Designing a minibinder against SdpR

The target is the bacterial transcriptional repressor SdpR: MSTEEKKPEEGGVAGETDAGSCDCDYRTLVGVFKALSDESRQKILLALEEEGEMRVADLVKRFHISQPTMSHHLGVLRNSGLVNDRREGQSVYYSVNRRWLSDCCGGYLSRFDFDED

The starting binder is: MRSRKEKAEFLAKEFLRVFKKETKGKNSEEIKKILKEAFKIIFKLIFGDYDEDIEKFIEKEIKKLQ

Folding the sequences together gives this model.
């Protein structure tokens, strides 16, 4: 029985401690692209962008899908870096990680531009 | 100058490559709709805007998908 080969880090290595790190690379961009290759996740992200921040319960109501399905989509979005979560009391809120994407991923792409002085 | 347009073209091509793998089996019209919205979202989030020149380029690349 090989129970030790499994890592308990299924929430992603990123956790909250990576939210402030600019470790964007090609694999990070690929993850973002994969997360957006789903219509439901696109609509969820657009709703968060427009509202600024939403509780999971409000997202479930707005999209008329089960909470496990919504939690799955939000997990995929969070692991890609597209959204952040925060807890306040019994509520979990999600928001678009716009600043991180603009600063980190935009900065990464600029490293391939040799035309600047 | 290699600038925002060239970076946008690089992202579009890489995203199309990844997108095809993730959307295998979907019909052409559904794929084009999903792809168009994904570009709009990504470009706005990464570059801060989504202008008409980028949109026209993306529409052109999407038509190549059949």

All structures and changes in binding described here are computed by a model, not measured.

Round 1. What does E37D do in the binder's second helix?

Prediction: Affinity is about the same, so the starting design remains the running best. E37 only grazes target Q42 and L46, and the shorter aspartate grazes Q42 alone. Binder F10 picks up target F114, with no evident benefit.

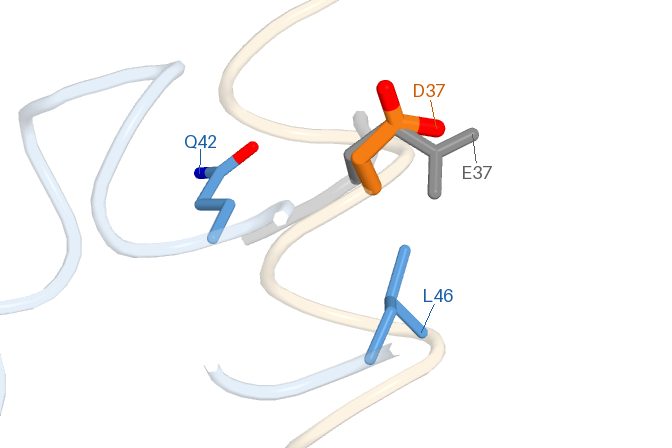
E37D beside target Q42 and L46, with the old side chain in gray, the new one in orange and target residues in blue. The close-ups each come from a single predicted structure, whose polar contacts are dashed; the discussion ignores those that don't recur across predictions.

Round 2. How does L11M/E14K fare in the first helix?

Prediction: It scores level with the running best and is not kept. Methionine covers target F33 and L109 as leucine does. K14 still lies against target Y26, but the hydrogen bonds to that tyrosine from binder positions 14 and 17 are lost. New packing, by binder K7 and F10 on target F114 and binder F15 on target L29, may compensate.

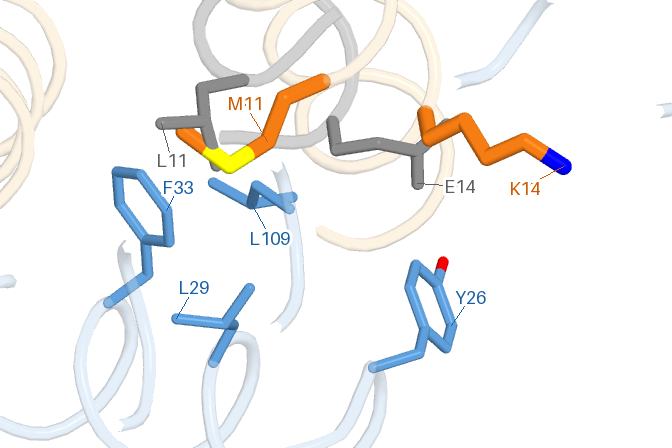
L11M/E14K with target Y26, L29, F33 and L109.

Round 3. What comes of M1N/F10P/V18D, at the N-terminus and in the first helix?

Prediction: The mutations are predicted to impair binding and are dropped. The variant has no reliable modelled pose, so only the old contacts offer clues. M1 hardly reaches target D115, but F10 rests on target L109, and V18 on target V30, F33 and K34. Proline can disrupt a helix and aspartate brings charge to a largely hydrophobic patch, so either could be responsible.

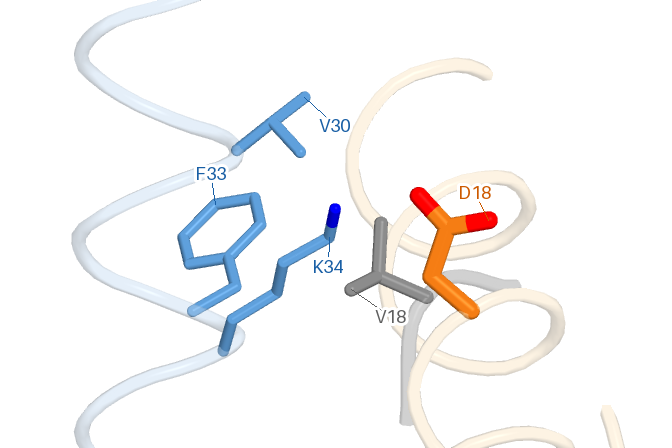
V18D near target V30, F33 and K34, with the variant laid onto the earlier design's pose.

Round 4. What about F15G/V18I in the first helix, together with N27S in the following loop?

Prediction: Predicted affinity increases, making this the running best. Glycine gives up most of F15's contact with target F33, while I18 keeps target V30 and F33 but leaves K34. Position 27 has no stable target contact either way. Elsewhere, binder L11, F19 and A38 gain packing on target L29, F33 and L36, respectively. Removing the bulky ring may let its neighbors settle closer, though no single mutation can be credited.

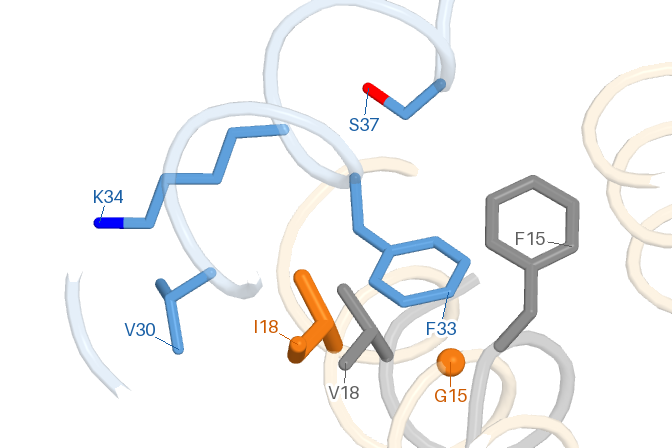
V18I and F15G with target V30, F33, K34 and S37.

Round 5. Does it matter if the binder takes R2G/K44R, near the N-terminus and in the second helix?

Prediction: Expected binding hardly moves, and neither mutation is kept. Glycine removes R2's faint contact with target F112 and F114. R44 loses lysine's packing on target E49 but preserves the salt bridge, so either positive side chain seems to serve.

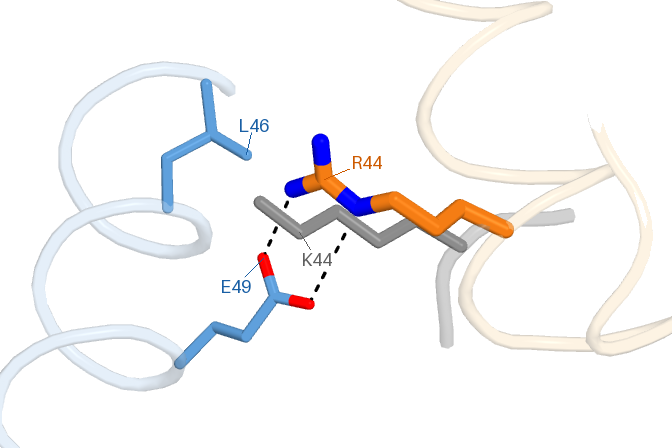
K44R with target L46 and E49.

Round 6. How does I46Q, late in the second helix, compare?

Prediction: It scores about the same, and the running best stays. I46 sits against target C105, whereas glutamine lies on target G106 and hydrogen bonds to its backbone. Binder K7 also gains a hydrogen bond to the backbone of target F112. The polar contacts appear to make up for the lost hydrophobic one.

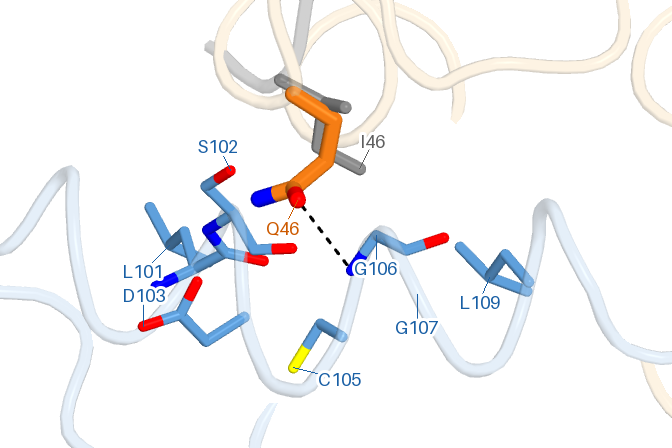
I46Q beside the target stretch from L101 to L109, including C105 and G106.

Round 7. What is the effect of A38S, in the middle of the second helix?

Prediction: Predicted affinity is essentially unchanged, so alanine stays. Both small side chains touch target L36, and the hydroxyl finds no hydrogen bond across the interface. Binder R4 gains contact with target D113, while binder L11 loses target L109.

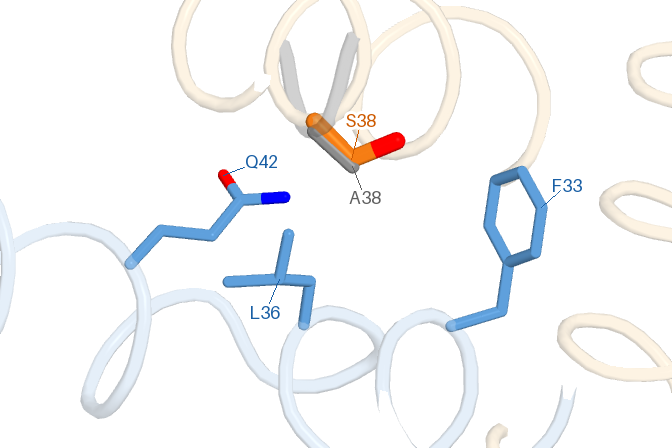
A38S with target F33, L36 and Q42.

Round 8. And A38G at the same position?

Prediction: This variant is expected to be a stronger binder and becomes the running best. Glycine loses alanine's packing on target L36 and only brushes target Q42, so the contacts do not explain the gain. Since alanine and serine score alike, having no side chain may let the helix fit more comfortably against the target.

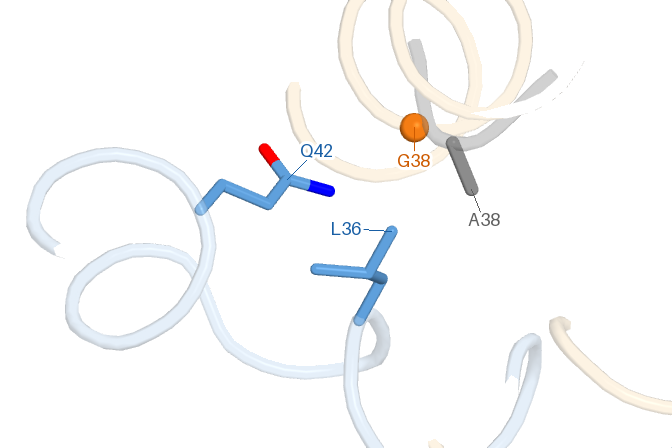
A38G with target L36 and Q42.

Round 9. What happens with I18V/E22K in the first helix?

Prediction: Predicted affinity decreases sharply, and the pair is discarded. V18 retains target V30 and F33 and regains K34, while K22 lies against target K34 and S37 just as glutamate does. Charge is a plausible cause, since a lysine now faces the target's lysine where an acid stood. The smaller side chain at 18 may also contribute, and this round cannot separate the two.

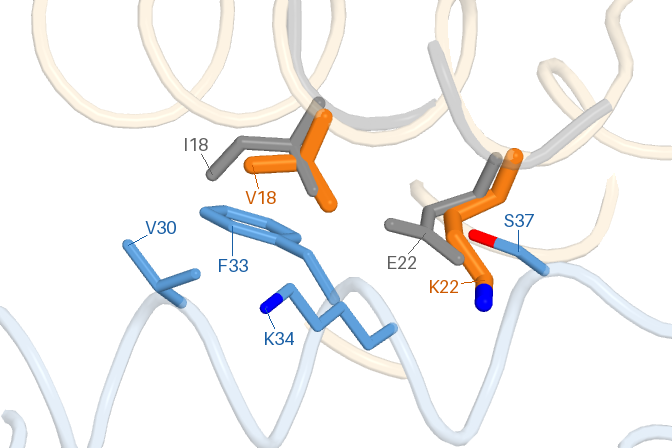
I18V/E22K with target V30, F33, K34 and S37.

Round 10. Where does E22T/I34N/E37L, spanning the first two helices, leave the design?

Prediction: It scores far below the running best and is dropped. T22 keeps target K34 but loses S37. N34 retains the backbone hydrogen bond to target Q42 and adds another, yet gives up isoleucine's packing on S37. L37 makes fuller contact with target Q42 and L46 than glutamate does. Uncovering target S37 from both sides, and removing the acid near K34, may outweigh these additions.

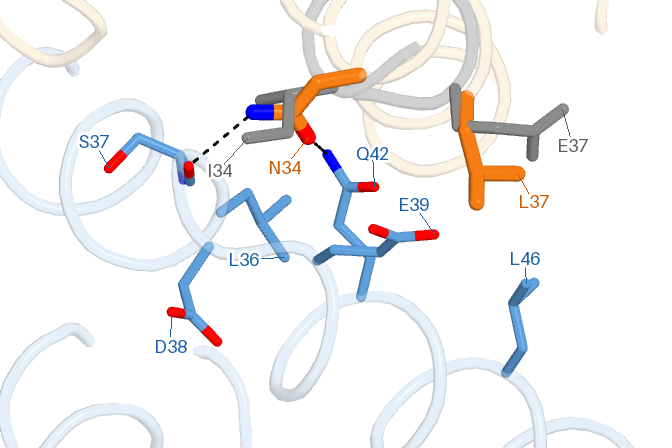
I34N and E37L with target L36, S37, D38, E39, Q42 and L46.

Round 11. How does the binder respond to E14D/F19Y/I34A, in the same two helices?

Prediction: A much weaker binder is expected, and the mutations are not kept. No dependable pose emerges. In the running best, E14 hydrogen bonds to target Y26, F19 covers target F33, L36 and S37, and I34 meets target S37 and Q42. Aspartate shortens the reach, tyrosine adds a hydroxyl at a mostly nonpolar site, and alanine removes bulk. Any of these could contribute.

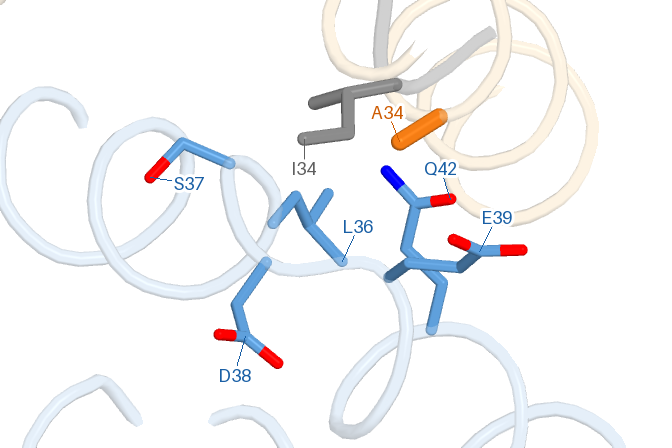
I34A with target L36, S37, D38, E39 and Q42.

Round 12. What does G15D do in the first helix?

Prediction: It is predicted to impair binding severely, so glycine stays. Aspartate presses on target F33, which glycine scarcely reaches, and binder K7 loses its packing on target S110. The added contact probably hurts because it places a carboxylate against an aromatic ring, with no positive partner to repay the loss of surrounding water.

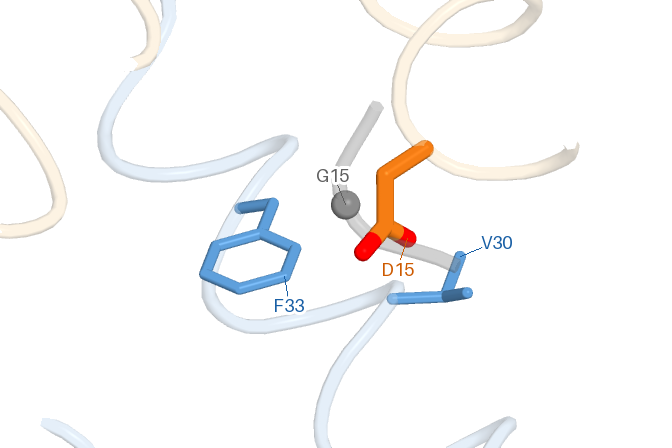
G15D with target V30 and F33, with the old binder laid onto the new pose.

Round 13. What follows from K60E in the third helix?

Prediction: The variant scores on a par with the running best and is not adopted. Neither residue holds a contact with the target, which probably explains why reversing the charge matters so little.

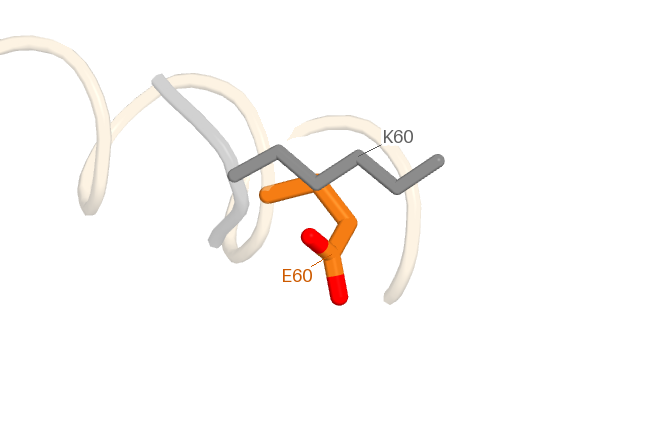
K60E, with no target residue close enough to be drawn.

Round 14. How does E14T fare in the first helix?

Prediction: Predicted affinity holds about steady, and glutamate stays. Threonine loses the hydrogen bond to target Y26 but packs on both that ring and target F33. Binder F10, I18 and E37 gain contact with target F114, K34 and Q42, respectively. As in round 2, the hydrogen bond appears replaceable by packing.

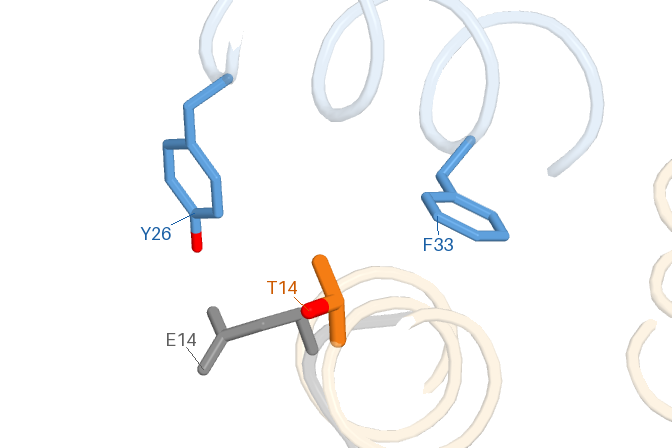
E14T with target Y26 and F33.

Round 15. What does M1G/R2P do at the N-terminus?

Prediction: The pair is predicted to improve binding and becomes the running best. M1 skims target F114, and G1 skims S110 instead. Where R2 only grazes target F112 and F114, P2 packs against S110 and F114. Binder E37 also gains packing on target L46, and binder K44 a backbone hydrogen bond to target R98. Proline's rigid, nonpolar ring may suit the target's aromatic tail, though its effect is not separated from that of M1G.

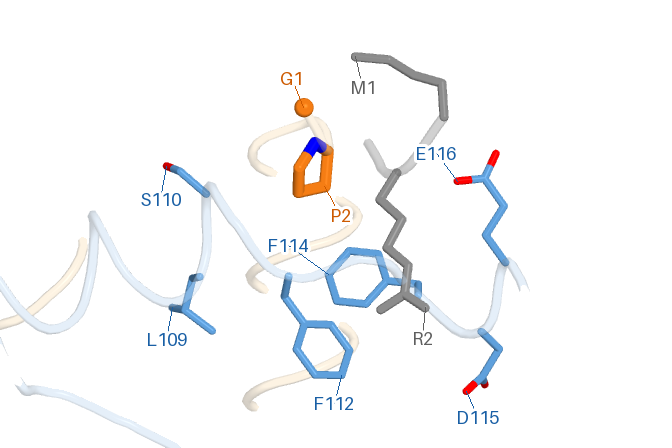
R2P and M1G with target L109, S110, F112, F114, D115 and E116.

Round 16. What comes of R4L, early in the first helix?

Prediction: Predicted affinity decreases, so arginine stays. Neither side chain has a lasting target contact, leaving the drop unexplained by the interface. An exposed leucine or the lost positive charge might play a part.

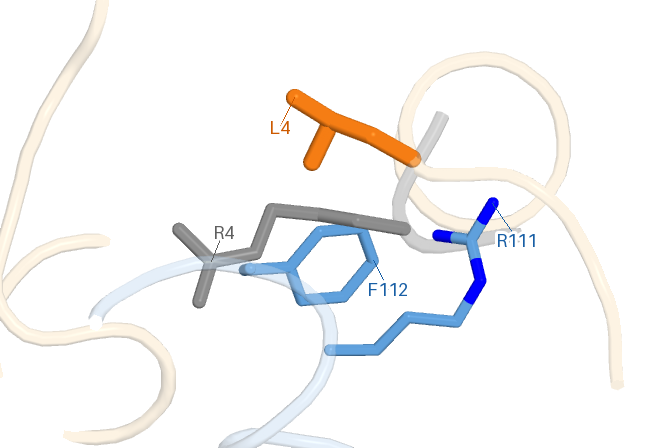
R4L near target R111 and F112, with the old binder laid onto the new pose.

The best design overall comes from round 15 and carries M1G/R2P/F15G/V18I/N27S/A38G. It scores far above the start, with a confidently modelled interface.

Its sequence is: GPSRKEKAEFLAKEGLRIFKKETKGKSSEEIKKILKEGFKIIFKLIFGDYDEDIEKFIEKEIKKLQ

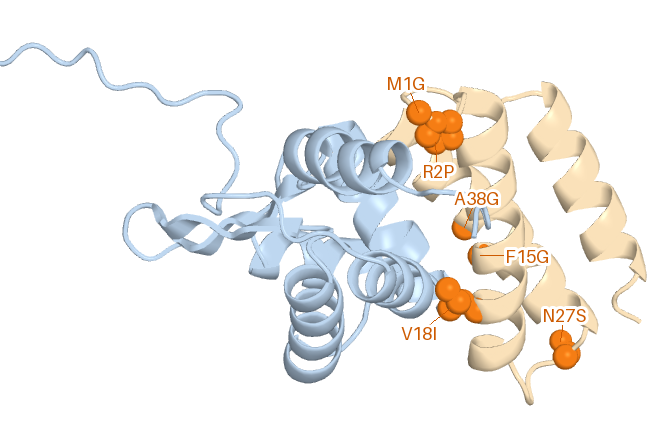
The final complex, with the target in pale blue, the binder in pale orange and side chains that differ from the start as orange spheres.

What does SdpR want from a binder?

The predictions favor hydrophobic side chains from the first two helices covering target F33, L36 and their neighbors. Binder L11, I18, F19, F39 and I42 surround F33, while F19, I41 and I42 cover L36. Binder F10 and F47 meet target L109, and P2, E6 and F10 reach target F114. Several of these positions are never varied alone, so their importance is inferred from the modelled contacts.

The best-scoring design has glycine at binder positions 15 and 38, with direct support at 38. At the edges, the predictions favor keeping acidic E22 beside target K34, hydrophobic I34 on target S37, and R4, although the evidence for the first two comes from combined mutations. Binder K33 pairs with target E39 throughout the comparison of start and finish, and positions 14, 44, 46 and 60 tolerate some change.

The clearest thing to avoid is aspartate at binder position 15, against target F33. Aspartate at 18, proline at 10, lysine at 22 and small or polar residues at 34 are also suspect, each appearing in a combination predicted to bind more weakly.